The binder covers a patch of a bacterial N-formylglutamate amidohydrolase made from the enzyme's N-terminal tail, the short strand after it, and the ends of neighbouring helices. The binder is a nanobody of 117 residues, numbered sequentially along its chain, as is the target. All structures here are computed, and each verdict rests on a predicted interface score rather than a measured affinity.

Target sequence: MTTPSRSGVRLLLTCEHGGNRIPHEYRSLFRGAGAALASHRGWDPGALPLARSMSRRLGLPLMTVTWSRLLVESNRSPTNRRIWSAWTASLPKRDKARILERYWWPHRRRVESAVRTAVKDGARVLHVAVHSFTPVLDGETRNADVGLLYDSARRAERSACLRWAALLRERDPGLRVRRNYPYRGAADGLSTWLRRRFPPKAYLGVELEANQAYLASPRRTELARVLADTVAEI

Starting nanobody: DVQLVESGGGVVQPGGSLRLSCVASGYGFRLYVMGWYRQAPGKEREKVAHILPDGTTGYADSAKGRFTISRDESKNTVYLQMNSLRPEDTAAYYCRARNLALGLDYWGQGTLVTVSS

The two are predicted to dock like this:
Amino acid sequence: MTTPSRSGVRLLLTCEHGGNRIPHEYRSLFRGAGAALASHRGWDPGALPLARSMSRRLGLPLMTVTWSRLLVESNRSPTNRRIWSAWTASLPKRDKARILERYWWPHRRRVESAVRTAVKDGARVLHVAVHSFTPVLDGETRNADVGLLYDSARRAERSACLRWAALLRERDPGLRVRRNYPYRGAADGLSTWLRRRFPPKAYLGVELEANQAYLASPRRTELARVLADTVAEI
Amino acid sequence: DVQLVESGGGVVQPGGSLRLSCVASGYGFRLYVMGWYRQAPGKEREKVAHILPDGTTGYADSAKGRFTISRDESKNTVYLQMNSLRPEDTAAYYCRARNLALGLDYWGQGTLVTVSS
């Protein structure tokens, strides 16, 4: 006899820096920005293929942003000055409002709606936002293959990430897994915004940060398999 | 709703083999993460193996190399082939089906495996 539960954990996948596209109406603004757009400053190389592999393996939908973070930073709030880049910071307020309406808000509303529906159904949400990080930033080598970013003040997120890290190390003992590295999980971003809108017991936000050197290597397929395999067990 | 019916348990000598089956009812079987868990008397339930919708498998260390999980989507069935059985494999074995997109989690009633001479 089976015992169904509607209060189970729903796994929600997103990828906020999946591409470096610029909408046609703003292409002239980015004239000369080709190197920046192609670099880690413009997007998260390897993150979208990783997210798509996890989505396929787990049988999950995937919500993505493929507009460059240089147009508008999907992982920052409108009150954070870093939401704008050197190419957009001087735009008039009207243009900034239009960019937010067209290229920032749709993703936030879509993800928030998915979380709200799950919470109304009585489910907990484990949100995994798939990102990547440059192996070297400002001369500093980042000594990890995978970072699990969460709010350390939230017991449920901490427990989930401790368990996920343990599973990852069990399945791939050579994998360098760190928590809240190379960034702080409680920093301004999509997960922080959702944490403020939903109870801690209902919404668990995790940013998965994969090292771009690993994602550029032949082992990227193995990483995707291990991540999907282990997240299914949290 | 999904219902899970396990079969194939029994008594076997050390070194022997058994094949467990779990027949699932319901739509969307291919979207479920299927797994086998076991519980020995006085112990906590533990994962043995799982298979993801795309066929990716994962095993507990105690099962690696001896057990194989597989699925047959046409029959809505998940199998656990257990070889080189040991007395410590004696347990009730449970099938689990999870829809991670919908947060659904189902368990079967279990099938008993006894490994003894």

In the starting model, the nanobody's CDR3 loop runs along the target's tail and strand as far as L11. CDR2 lies against the target's R57, L58 and G59 and reaches A228, D229 and E233 on the C-terminal helix. Every edit is made in the nanobody, on the best design so far.

The first variant, L100->P in CDR3, is far inferior to the starting design by the score. The leucine makes a backbone-to-backbone hydrogen bond with the target's L11 and rests against L11 and A232. With proline, the nanobody cannot be placed reliably. Proline lacks an amide hydrogen and restricts the backbone, so it probably disrupts this pairing.

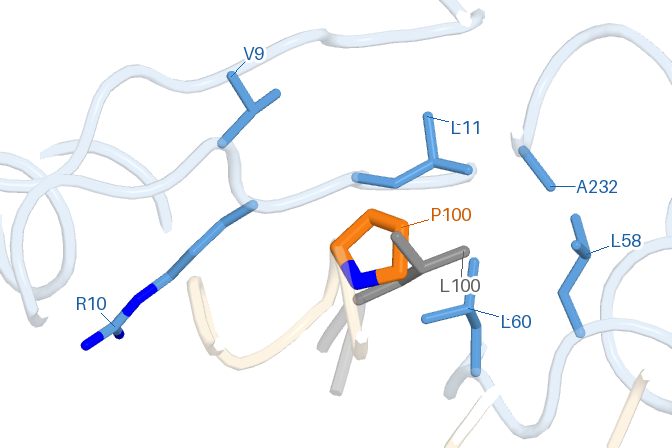
L100->P laid onto the earlier pose near target L11, L58 and A232, with the old side chain gray, the new one orange and target residues blue. In every panel, a dashed line is a polar contact in that particular model; the text counts only contacts that most of the models share.

Combining T56->I in CDR2 with A101->M in CDR3 also gives a far inferior score. The threonine hydrogen-bonds to the target's R57, which an isoleucine side chain cannot do. The alanine only grazes target R10 and G59 to P61, where methionine might be crowded. No dependable model of the complex emerges, and either edit could be responsible.

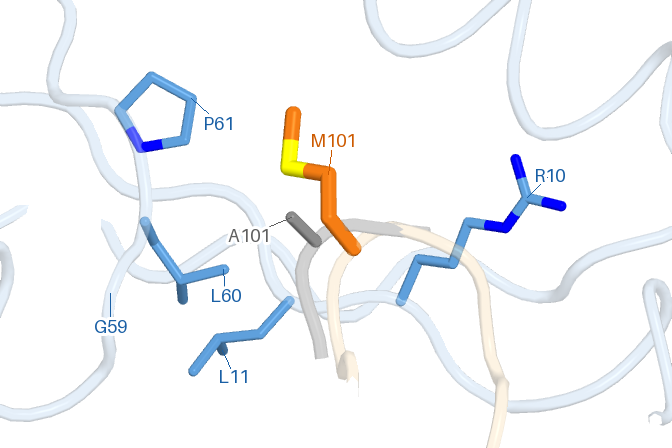
A101->M beside target R10, L11, G59, L60 and P61.

With G58->E in CDR2, the variant is inferior by a large margin. The glycine makes only marginal contact with target R171 and D229. The glutamate forms a salt bridge with target R57, but the nanobody shifts, and its H50 loses a hydrogen bond to target D229. New salt bridges in the shifted arrangement apparently do not make up for disturbing the original fit.

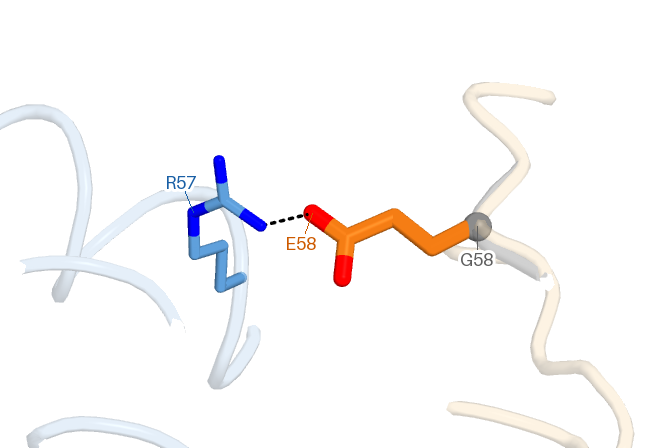
G58->E and target R57, with the old binder laid onto the new pose.

L52->Q, also in CDR2, is far inferior by the score. The leucine nestles among target R57, L58 and A228, whereas the glutamine variant has no trustworthy placement. A polar amide is probably a poor substitute against these largely nonpolar surfaces.

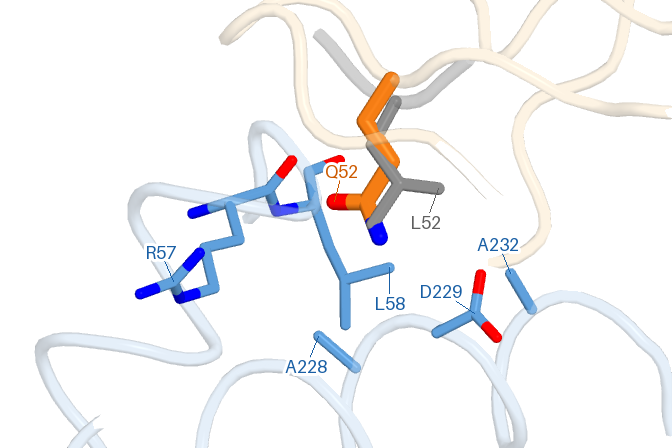
L52->Q laid onto the earlier pose near target R57, L58 and A228.

Next door, P53->H is inferior. Both residues lie against target L58 and G59, and histidine adds hydrogen bonds to the backbone of target R56 and R57. These gains do not explain the drop, though the larger, polar ring may carry a cost of its own.

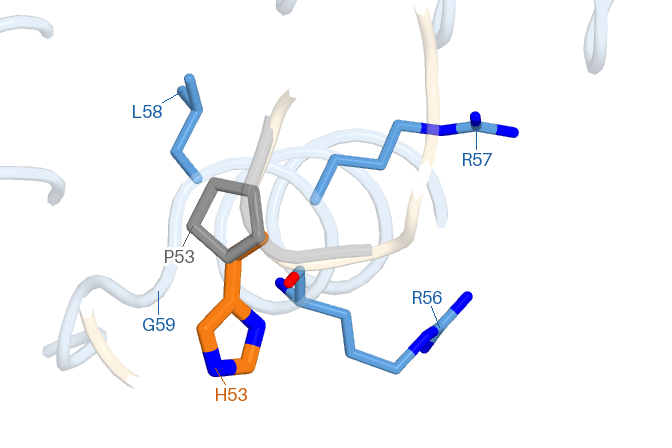
P53->H beside target R56, R57, L58 and G59.

L102->R in CDR3 is superior by the score and becomes the best design so far. Either residue hydrogen-bonds through its backbone to target R10, and the nanobody's G103 actually loses its backbone bond with target G8. The contacts offer no explanation for the gain. Arginine may simply tolerate solvent better here than leucine.

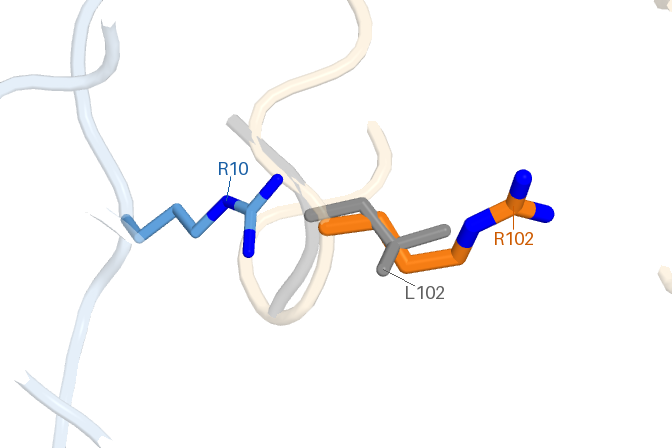
L102->R beside target R10.

Against this new baseline, L104->Y in CDR3 proves inferior. The leucine just brushes target S7, while tyrosine leans on target R6. Extra contact with a probably flexible tail may be worth little, but the reason for the loss is unclear.

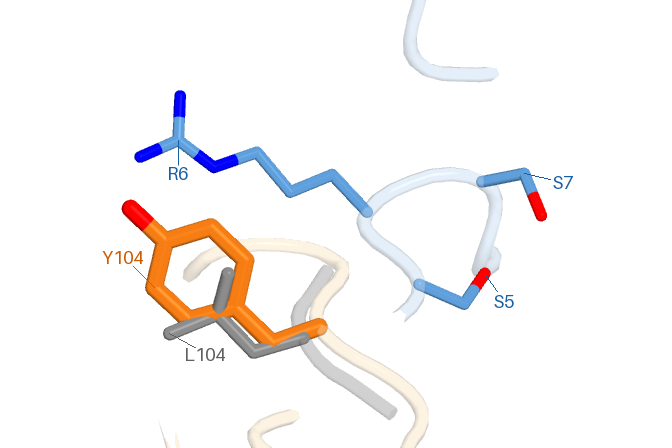
L104->Y near target S5, R6 and S7.

The variant pairing T56->D with R102->L is inferior too. Aspartate turns threonine's hydrogen bond with target R57 into a salt bridge and stays against target R225. Position 102 keeps its backbone bond to target R10. Because leucine there has already scored below arginine, the reversion could account for the decline, leaving the aspartate's effect unknown.

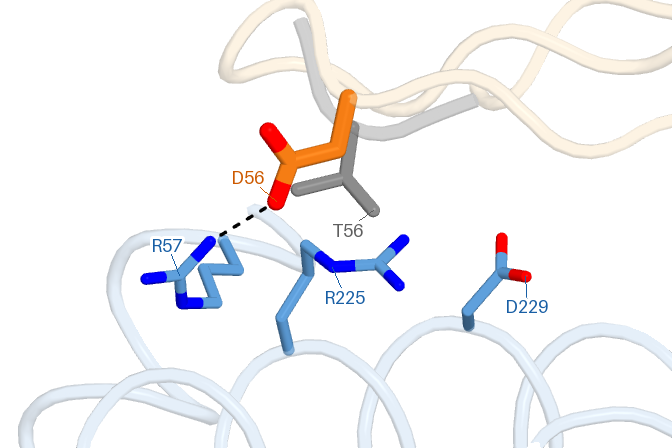
T56->D among target R57, R225 and D229.

L100->F leaves the score essentially unchanged and is not kept. Phenylalanine preserves the backbone bond with target L11 and the packing on L11 and A232. The nanobody's A101 and G103 also gain backbone bonds to target R10 and G8, respectively. Unlike proline, a larger hydrophobic residue with an ordinary backbone seems to fit.

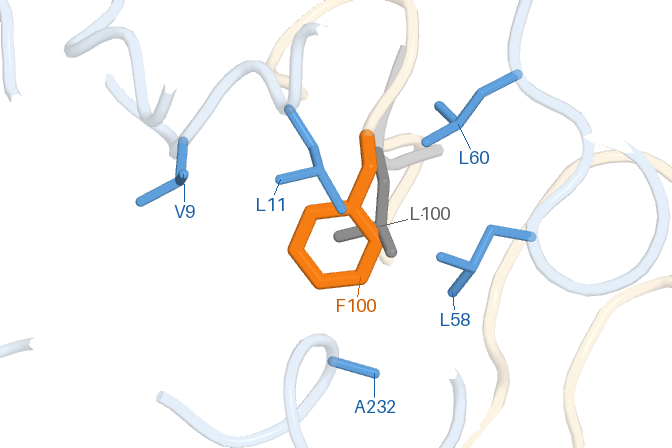
L100->F near target V9, L11, L58, L60 and A232.

Y106->I in CDR3 is likewise about level with the best design so far and is set aside. Tyrosine rests on target P4 and isoleucine on target S5, while the nanobody's G103 regains its bond with target G8. This part of the tail appears not to need an aromatic partner.

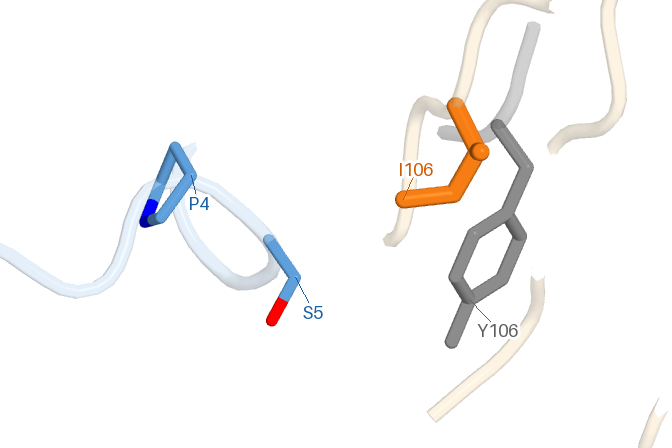
Y106->I beside target P4 and S5.

G58->S together with L100->F is superior by the score, and both edits are carried forward. Where glycine scarcely reaches target D229, serine hydrogen-bonds to target R171, and the nanobody's K47 no longer sits close to that like-charged arginine. Phenylalanine keeps the leucine's contacts and again comes with extra CDR3 backbone bonds. Since L100->F alone makes little difference, the gain probably comes from serine or from the combination. A small, neutral side chain seems to fit at position 58 where glutamate does not.

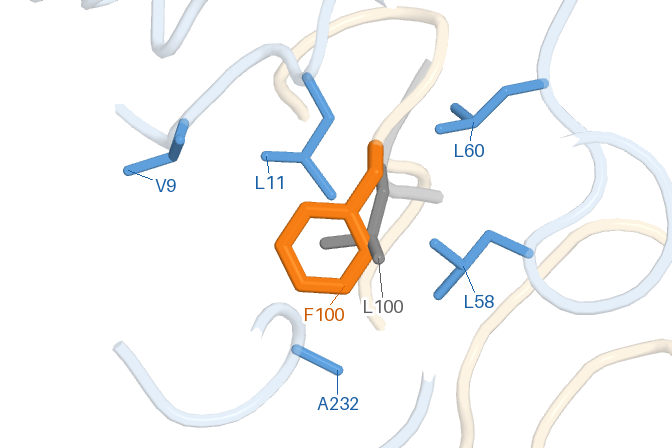
L100->F, made alongside G58->S, near target L11, L58 and A232.

In CDR1, L31->I scores about the same and is not adopted. Leucine skims target L58 and G59, and isoleucine skims only L58, as suits a peripheral position. The nanobody's L104 also loses its packing on target R6, at no evident cost.

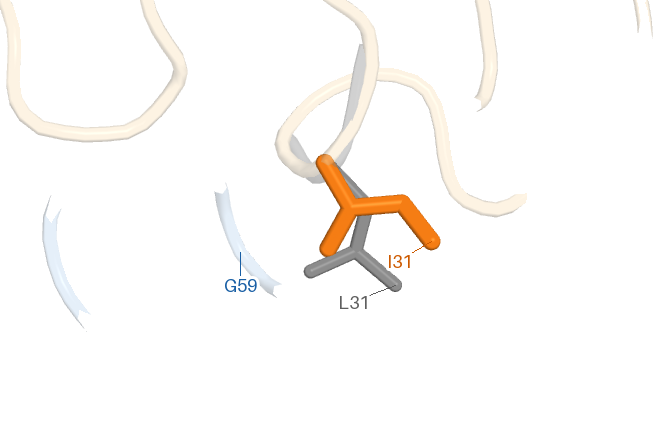
L31->I near target G59.

P53->V is superior and takes over as the best design so far. Valine keeps proline's packing on target L58 and G59 and adds a backbone bond with target R57. Elsewhere, the nanobody's Y37 and H50 gain hydrogen bonds to target E233, although its K47 loses a salt bridge there. Histidine makes the same backbone bond yet scores below proline in the starting design, so that bond is not enough. Valine's compact, nonpolar shape probably matters too.

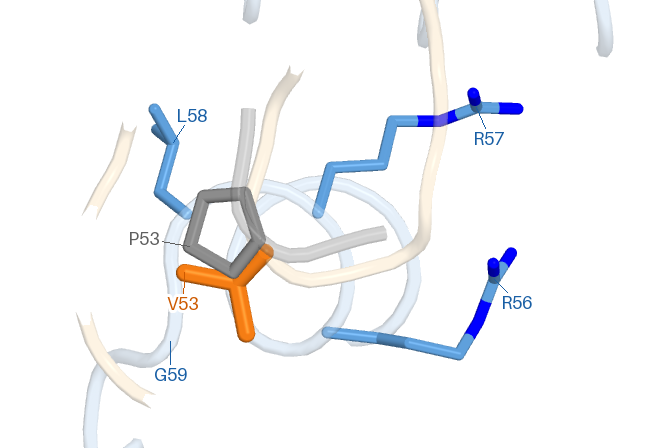
P53->V beside target R56, R57, L58 and G59.

Making D54->E in CDR2 and G103->E in CDR3 yields an inferior variant. Position 54 retains its packing on target R56 and R57 and its salt bridge with R57. Glutamate 103 gains a salt bridge with target R10 and touches V9 and A123, but the glycine's backbone bond with target G8 disappears, as does the bond from the nanobody's R102 to R10. Weaker backbone pairing is a plausible cause, though the two edits cannot be separated.

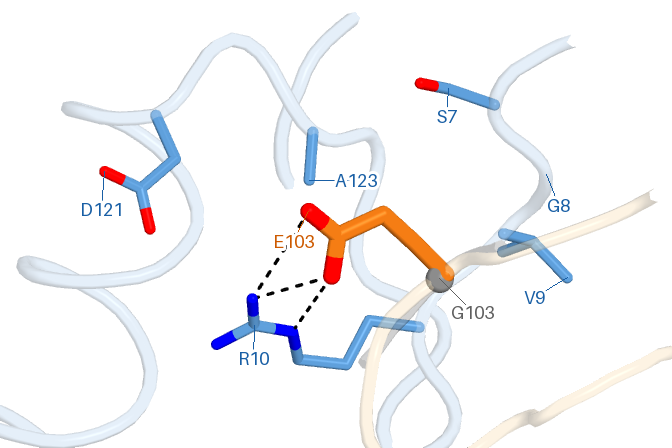
G103->E near target G8, V9, R10 and A123.

L52->Y with R98->S in CDR3 is inferior by the score. Tyrosine stays against target R57, trades leucine's contact with A228 for L58 and D229, and hydrogen-bonds to D229, while the nanobody's H50 loses its bond to that aspartate. The arginine bonds to the backbone of target A232 and forms a salt bridge with E233, whereas serine makes no lasting contact. Either change could weaken the predicted hold on this helix.

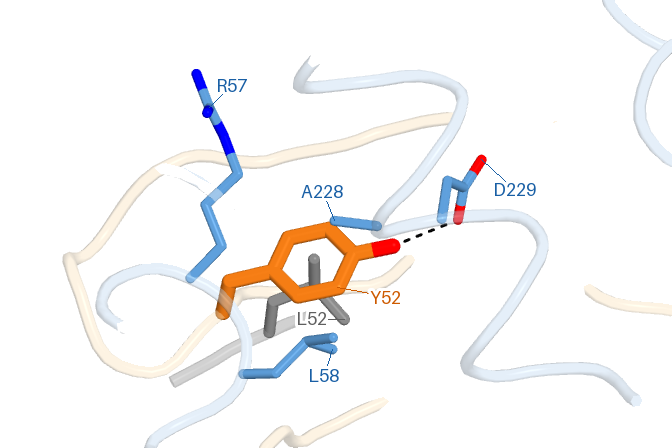
L52->Y among target R57, L58, A228 and D229.

A101->V is neither superior nor inferior to any clear degree, and alanine stays. Valine exchanges alanine's backbone bond to target R10 for packing on target L60, and the nanobody's D54 gains a backbone bond with target R57. The gains and loss may roughly cancel.

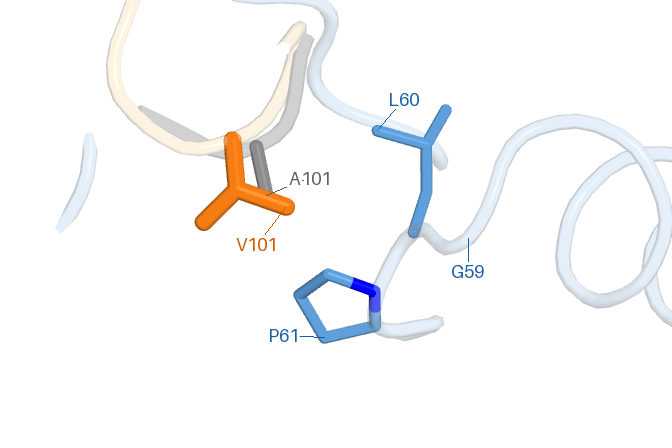
A101->V beside target G59, L60 and P61.

The best design overall carries P53->V, G58->S, L100->F and L102->R. It is far superior to the start by the score, and its interface is predicted with confidence.

Final nanobody: DVQLVESGGGVVQPGGSLRLSCVASGYGFRLYVMGWYRQAPGKEREKVAHILVDGTTSYADSAKGRFTISRDESKNTVYLQMNSLRPEDTAAYYCRARNFARGLDYWGQGTLVTVSS

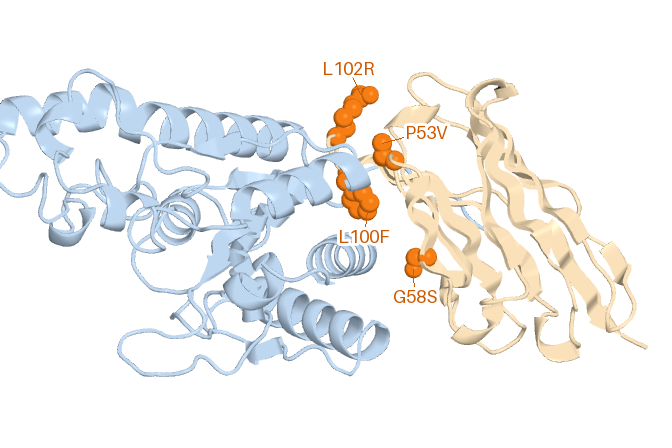
The final complex, with the target pale blue, the nanobody pale orange and side chains that differ from the start as orange spheres.

Against this target, the predictions favor a CDR3 whose backbone, from positions 100 to 103, pairs with the target's G8, R10 and L11. Position 100 suits leucine or phenylalanine over target L11 and A232. Position 101 accepts alanine or valine, and arginine is preferred to leucine at 102.

In CDR2, they favor leucine at 52 against target R57 and A228, and a compact valine at 53 against L58 and G59. The nanobody's D54 and T56 supply polar partners for target R57. Position 58 suits a small serine, which in the final model rests on target D229 rather than bonding to R171. The target's acidic D229 and E233 are met by the nanobody's Y37, H50 and R98, although these are not tested individually.

The predictions disfavor proline at nanobody position 100, glutamine at 52, histidine at 53, glutamate at 58 and tyrosine at 104. They also argue against adding a salt bridge at the expense of the existing fit or backbone pairing.